Substitutions in a minibinder against a Sphingomonas DUF6968 protein

The binder covers an exposed strand edge and a neighboring, largely nonpolar helix face on its target, the DUF6968 domain-containing protein of Sphingomonas sp. Leaf343. The 68-residue starting design pairs its third strand with that edge and lays its helix alongside. All structures here are computed, so every effect on binding is a prediction rather than a measurement.

Target sequence: MEYSMEQFLGRQISKPDYIRHVFLDSALGPDTGEIRLWMPYHEKAGYWSCLIQISWQSNTHYSIATADDPIGALVSACYMIRALVDASKRSVYYRKQDHGGMPFWINPIISNEVNNRVTGLLKKFETSEIQKIEHQLGV

Starting binder: MLEAEVKAKKEKEGDKVYIYLTVEMIKREGGEERRIRFILKSEAEKIDPEFLKDVSRPLLVFSLQQLL

Each design is made from, and compared with, the best one so far, called the parent.

1. Q: Binder Arg34 forms a salt bridge with target Asp68, and binder Phe38 rests on the target's Ala65, Ser76 and Met80. Do R34N and F38D leave binding intact? A: No, they are predicted to impair it severely. No reliable pose emerges. Burying a charge in place of the ring is a plausible cause, though the lost salt bridge may also matter.

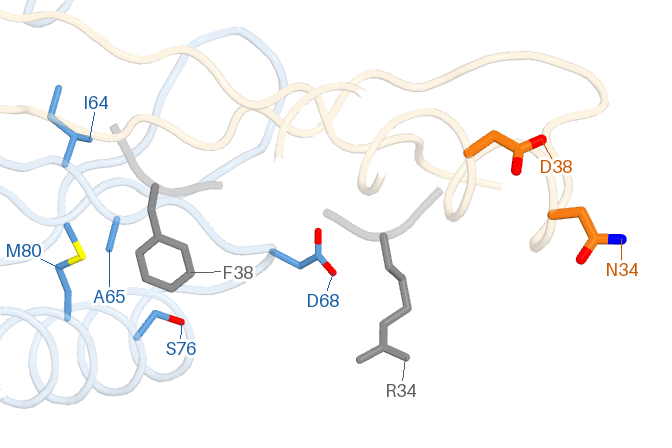
F38D and R34N on the parent's pose near target Ala65, Asp68, Ser76 and Met80, with old side chains gray, new ones orange and target residues blue. Dashes in these pictures mark polar contacts in a single prediction; the text follows the consensus of the predictions, so the two can differ.

2. Q: Ile47, in a binder loop, grazes target Asn59 and His61. Is the interaction likely to be reinforced by I47L? A: No, it is likely undermined badly. Leucine still brushes His61, and binder Glu13 now meets target Tyr3. These contacts do not explain the loss.

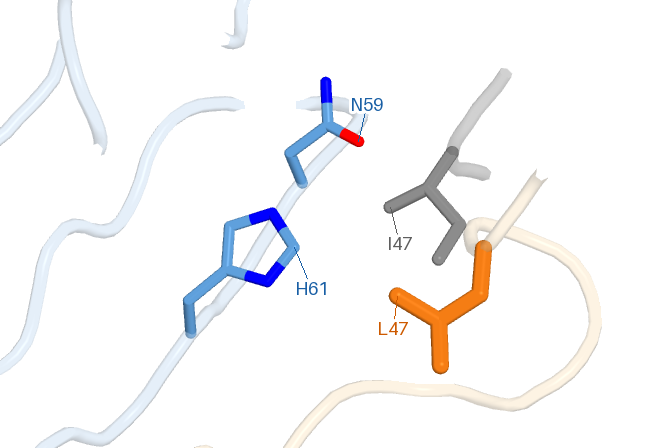
I47L beside target Asn59 and His61.

3. Q: Phe51, in the binder helix, sits against target His61, Leu84 and Ala87. Would F51K make the design bind any differently from the parent? A: Yes, far more weakly, by prediction. The binder cannot be placed with confidence, perhaps because a flexible, charged lysine is a poor filler for this mostly nonpolar hollow.

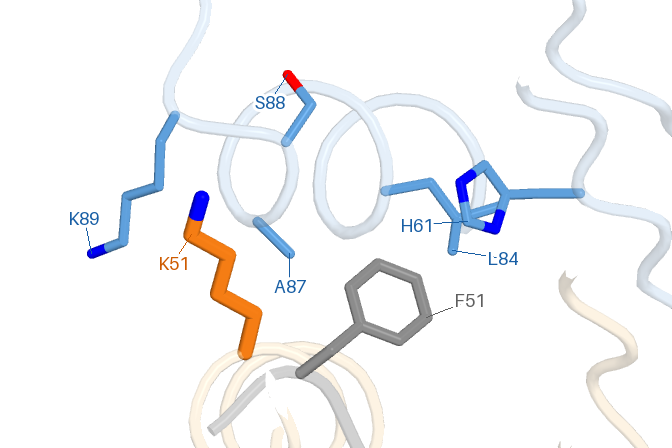
F51K among target His61, Leu84, Ala87, Ser88 and Lys89.

4. Q: Pro58, in the binder helix, lightly touches target Tyr79 and Ala83. Does P58V leave binding intact? A: No, modeled binding is greatly impaired. No dependable complex forms. Branched valine may fit this spot poorly, but proline's faint contacts explain little.

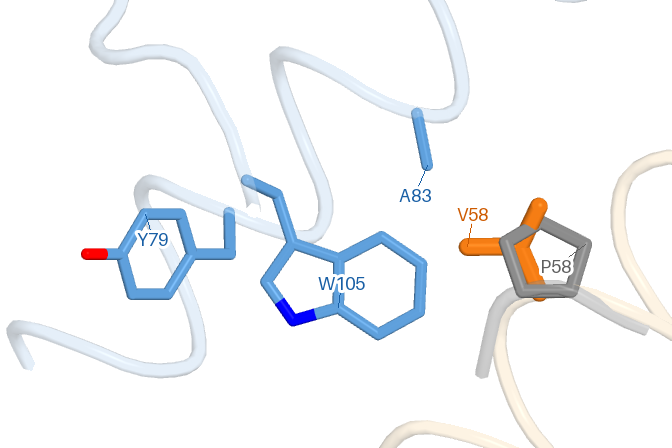
P58V near target Tyr79, Ala83 and Trp105.

5. Q: On the binder's third strand, Arg37 pairs backbones with target Thr66, while Leu40 nestles against target His61, Met80 and Leu84. Are R37Y and L40H likely to reinforce the interaction? A: No, they likely undermine it severely. The pose becomes uncertain. Polar histidine may suit leucine's greasy site badly, although either substitution could be responsible.

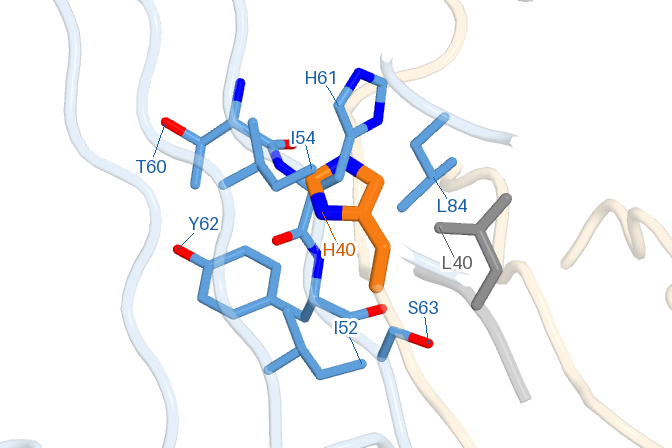
L40H on the parent's pose, near target His61, Ser63 and Leu84.

6. Q: Binder strand residue Glu33 hydrogen-bonds to target Tyr47, and binder helix residue Asp54 touches target Ala87 and pairs with its Lys89. Would E33F with D54W change binding? A: Yes, it is expected to be much weaker. No trustworthy pose is found. Neither aromatic replaces a carboxylate's polar interactions, which may explain the combined loss.

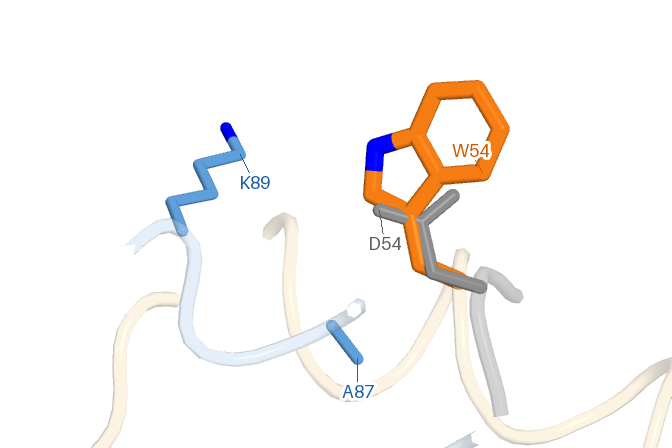
D54W beside target Ala87 and Lys89.

7. Q: Phe62, in the binder helix, lies against target Val75, Ser76, Tyr79 and Trp105. Does F62I leave binding intact? A: No, predicted binding falls sharply. The model settles on no convincing placement. Isoleucine is also hydrophobic, so the ring's size and flatness probably matter.

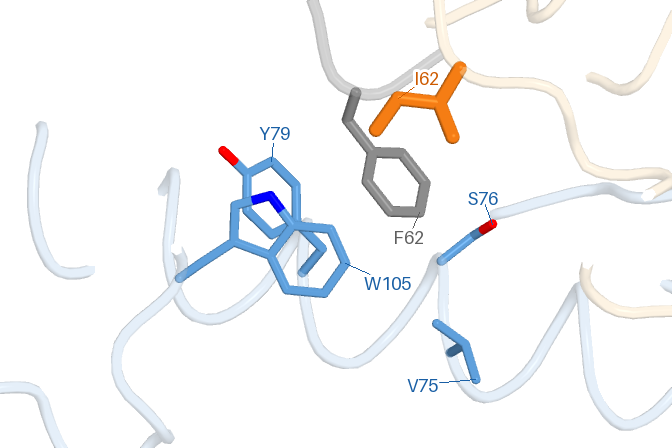
F62I on the parent's pose, among target Val75, Ser76, Tyr79 and Trp105.

8. Q: Binder Leu40 contacts target His61, Met80 and Leu84. Is the interaction likely to be reinforced by L40N? A: No, it is likely undermined. Asparagine hydrogen-bonds to target Ser63 and the Tyr62 backbone. Binder Arg37 gains a bond to target Thr66, but binder Arg34 and Arg35 lose contacts with target Asp68, and binder Lys41 loses its packing against target Tyr62. The new hydrogen bonds apparently do not repay the lost nonpolar burial.

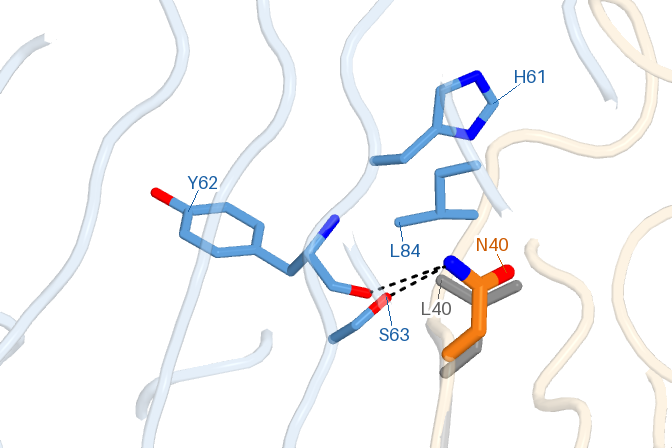
L40N near target His61, Tyr62, Ser63 and Leu84, with the parent laid onto the new pose.

9. Q: Binder Arg34 pairs with target Asp68, and Gln65, late in the binder helix, touches and hydrogen-bonds to target Trp105. Would R34Y with Q65L bind any differently from the parent? A: Yes, far more weakly in the model. Tyrosine only skims Asp68, and leucine only skims target Asn107 and Ile110, though binder Leu59 picks up target Tyr79. The lost polar interactions probably account for this, in unknown shares.

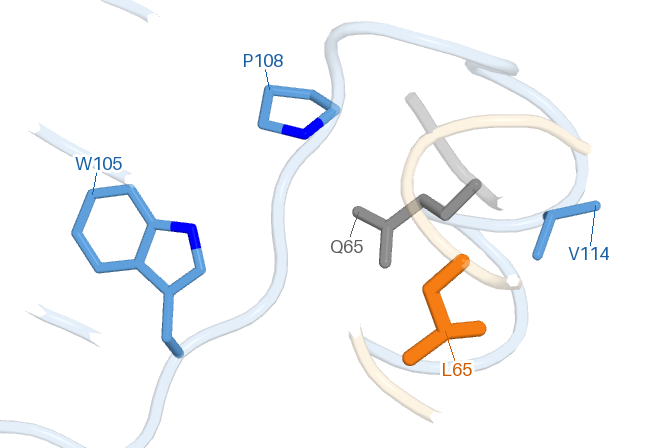
Q65L near target Trp105, Pro108 and Val114.

10. Q: Val61, in the binder helix, has no consistent target contact. Does V61N leave binding intact? A: Yes, and it is predicted to improve it, so V61N is carried forward. Asparagine finds no steady partner either, while binder Lys46 and Val55 lose their packing against target Ser58 and Leu84, respectively. The contacts leave the gain unexplained.

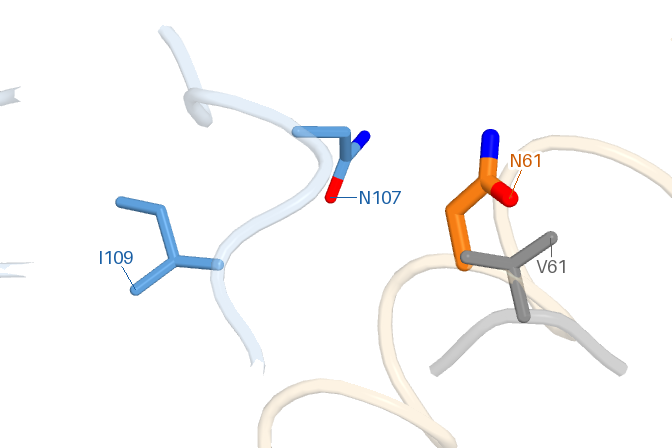
V61N near target Asn107 and Ile109.

11. Q: Ile26, on the binder's second strand, makes no lasting target contact. Is I26V likely to reinforce the interaction? A: No, it is likely left as is, and the parent stays. Valine also stays clear of the target, which probably makes the trim harmless. Binder Leu64 and Gln65 gain contacts with target Ile109 and Pro108, respectively, without evident benefit.

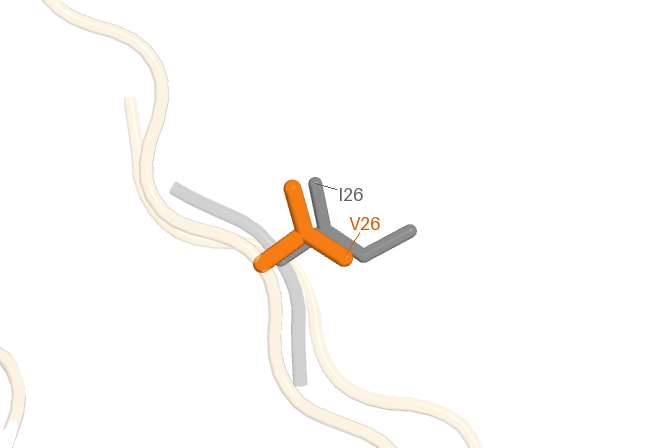
I26V, with no target residue close enough to draw.

12. Q: Binder Phe51 presses against target His61, Leu84 and Ala87. Would F51L alter binding? A: Yes, computed binding is much weaker. Leucine merely brushes His61 and Ala87, and binder Lys46 lets go of target Asn59, although binder Asn61 reaches target Pro108. Taken with F51K, this suggests that the hollow needs aromatic bulk as well as nonpolar character.

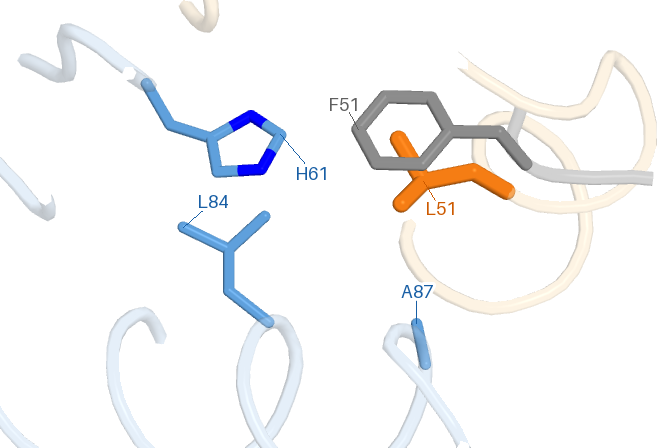
F51L among target His61, Leu84 and Ala87.

13. Q: On the binder's third strand, Arg37 pairs backbones with target Thr66, and Ser42 hydrogen-bonds to target His61. Do R37Y and S42Q leave binding intact? A: No, they are expected to impair it greatly. No reliable pose remains. Glutamine may be too long for serine's bond, but R37Y, shared with design 5, is also suspect.

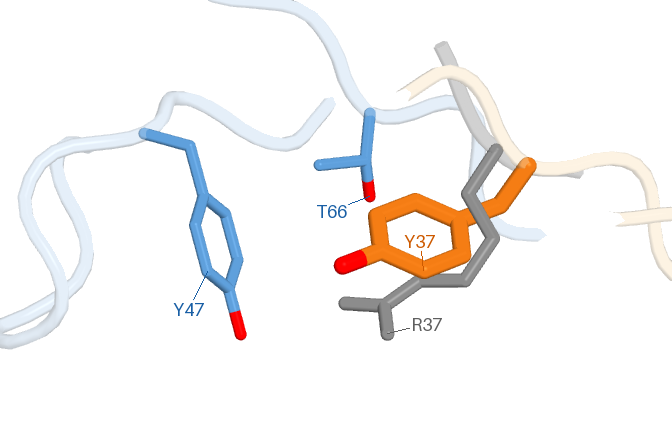
R37Y on the parent's pose, beside target Tyr47 and Thr66.

14. Q: Binder Arg37 holds target Thr66 through its backbone, while Glu50, in the binder helix, has no regular target partner. Are R37I and E50Y likely to reinforce the interaction? A: No, they likely undermine it heavily. The binder's placement is unresolved. Isoleucine could in principle keep the backbone bond, so the contacts offer no clear cause.

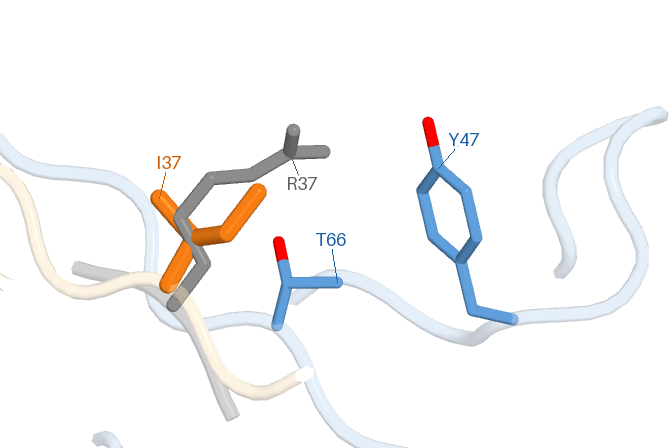
R37I on the parent's pose, beside target Tyr47 and Thr66.

15. Q: Binder strand residue Ile39 touches target Phe8 and bonds through its backbone to target Ser63 and Ile64. Binder Phe62 covers target Val75, Ser76 and Tyr79. Would I39Y with F62H bind any differently from the parent? A: Yes, far more weakly, as modeled. No credible pose appears. The smaller, more polar histidine may cover its patch poorly, consistent with F62I, though tyrosine could also crowd Phe8.

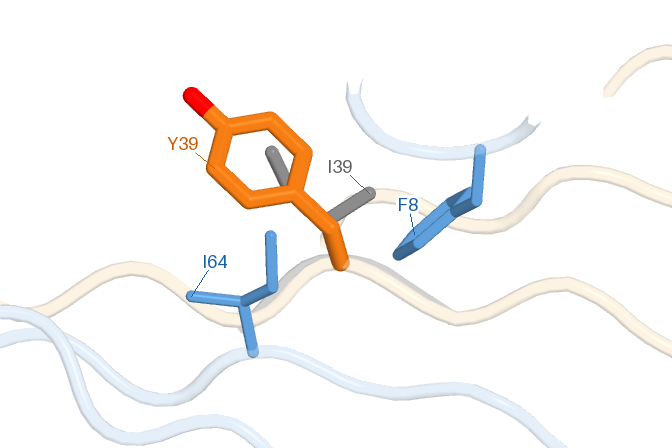
I39Y beside target Phe8 and Ile64.

16. Q: In this parent, neither binder loop residue Glu45 nor helix residue Pro58 steadily touches the target. Do E45S and P58R leave binding intact? A: Yes, and they improve predicted binding, so both are kept. Ser45 has no steady partner, but Arg58 lies against target Ala83 and forms a salt bridge with target Asp86, despite the like charge of nearby target Lys89. Binder Ala4 and Val6 gain contacts with target Phe125 and Glu129, respectively, while binder Lys46 loses its bond to target Asn59. The salt bridge is a plausible contributor, but neither substitution is tested alone.

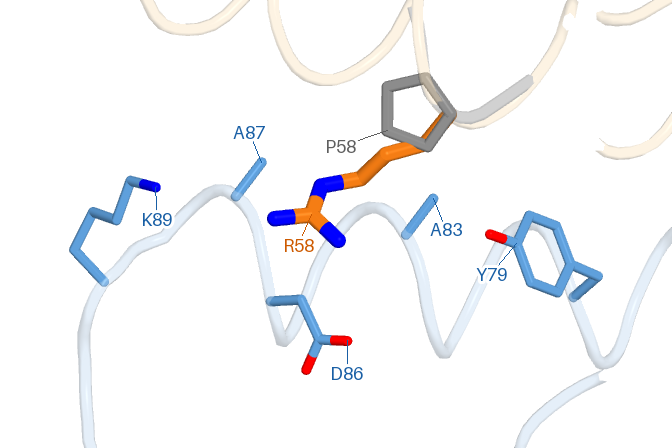
P58R near target Tyr79, Ala83, Asp86 and Lys89, with the parent laid onto the new pose.

The best design overall is design 16, which carries E45S, P58R and V61N. It has a confidently modeled interface and is predicted to bind far better than the start.

Final binder: MLEAEVKAKKEKEGDKVYIYLTVEMIKREGGEERRIRFILKSEASKIDPEFLKDVSRRLLNFSLQQLL

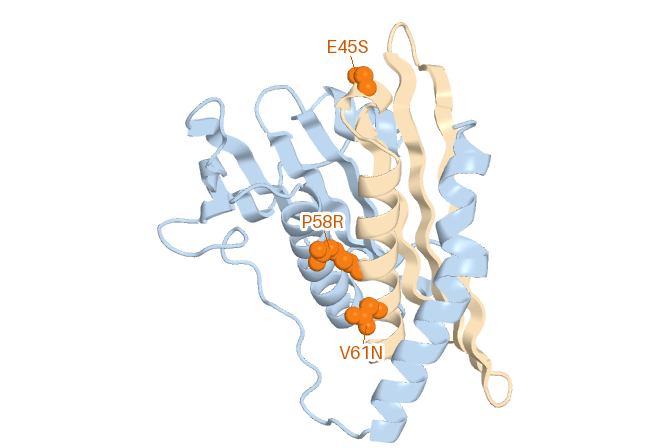
The final complex, with the target pale blue, the binder pale orange and side chains that differ from the start as orange spheres.

What does this target want from a binder? The predictions favor a strand whose positions 37, 39 and 41 pair backbones with target Thr66, Ile64 and Tyr62, backed by well-fitted nonpolar side chains. Single substitutions support leucine at binder position 40, against target Met80 and Leu84, and phenylalanine at positions 51 and 62. Binder Phe38 probably belongs to this core too, though it is changed only in a pair. In the final model, binder Met25, Leu52, Leu60 and Leu64 also meet the target's C-terminal helix around Phe125, Ile130 and Ile133, but none of these positions is tested.

Around the core, the predictions favor designs with matched polar partners: binder Arg34 with target Asp68, Asp54 with target Lys89, Arg58 with target Asp86, Ser42 with target His61, and Gln65 with target Trp105. The evidence for all of these comes from paired substitutions. Binder Ile47 and Asn61 are also favored, for unclear reasons. The predictions argue against polar or charged residues in the core, aliphatic replacements for binder Phe51 or Phe62, and valine at position 58. Every pair that replaces binder Arg37 is also predicted to fare poorly.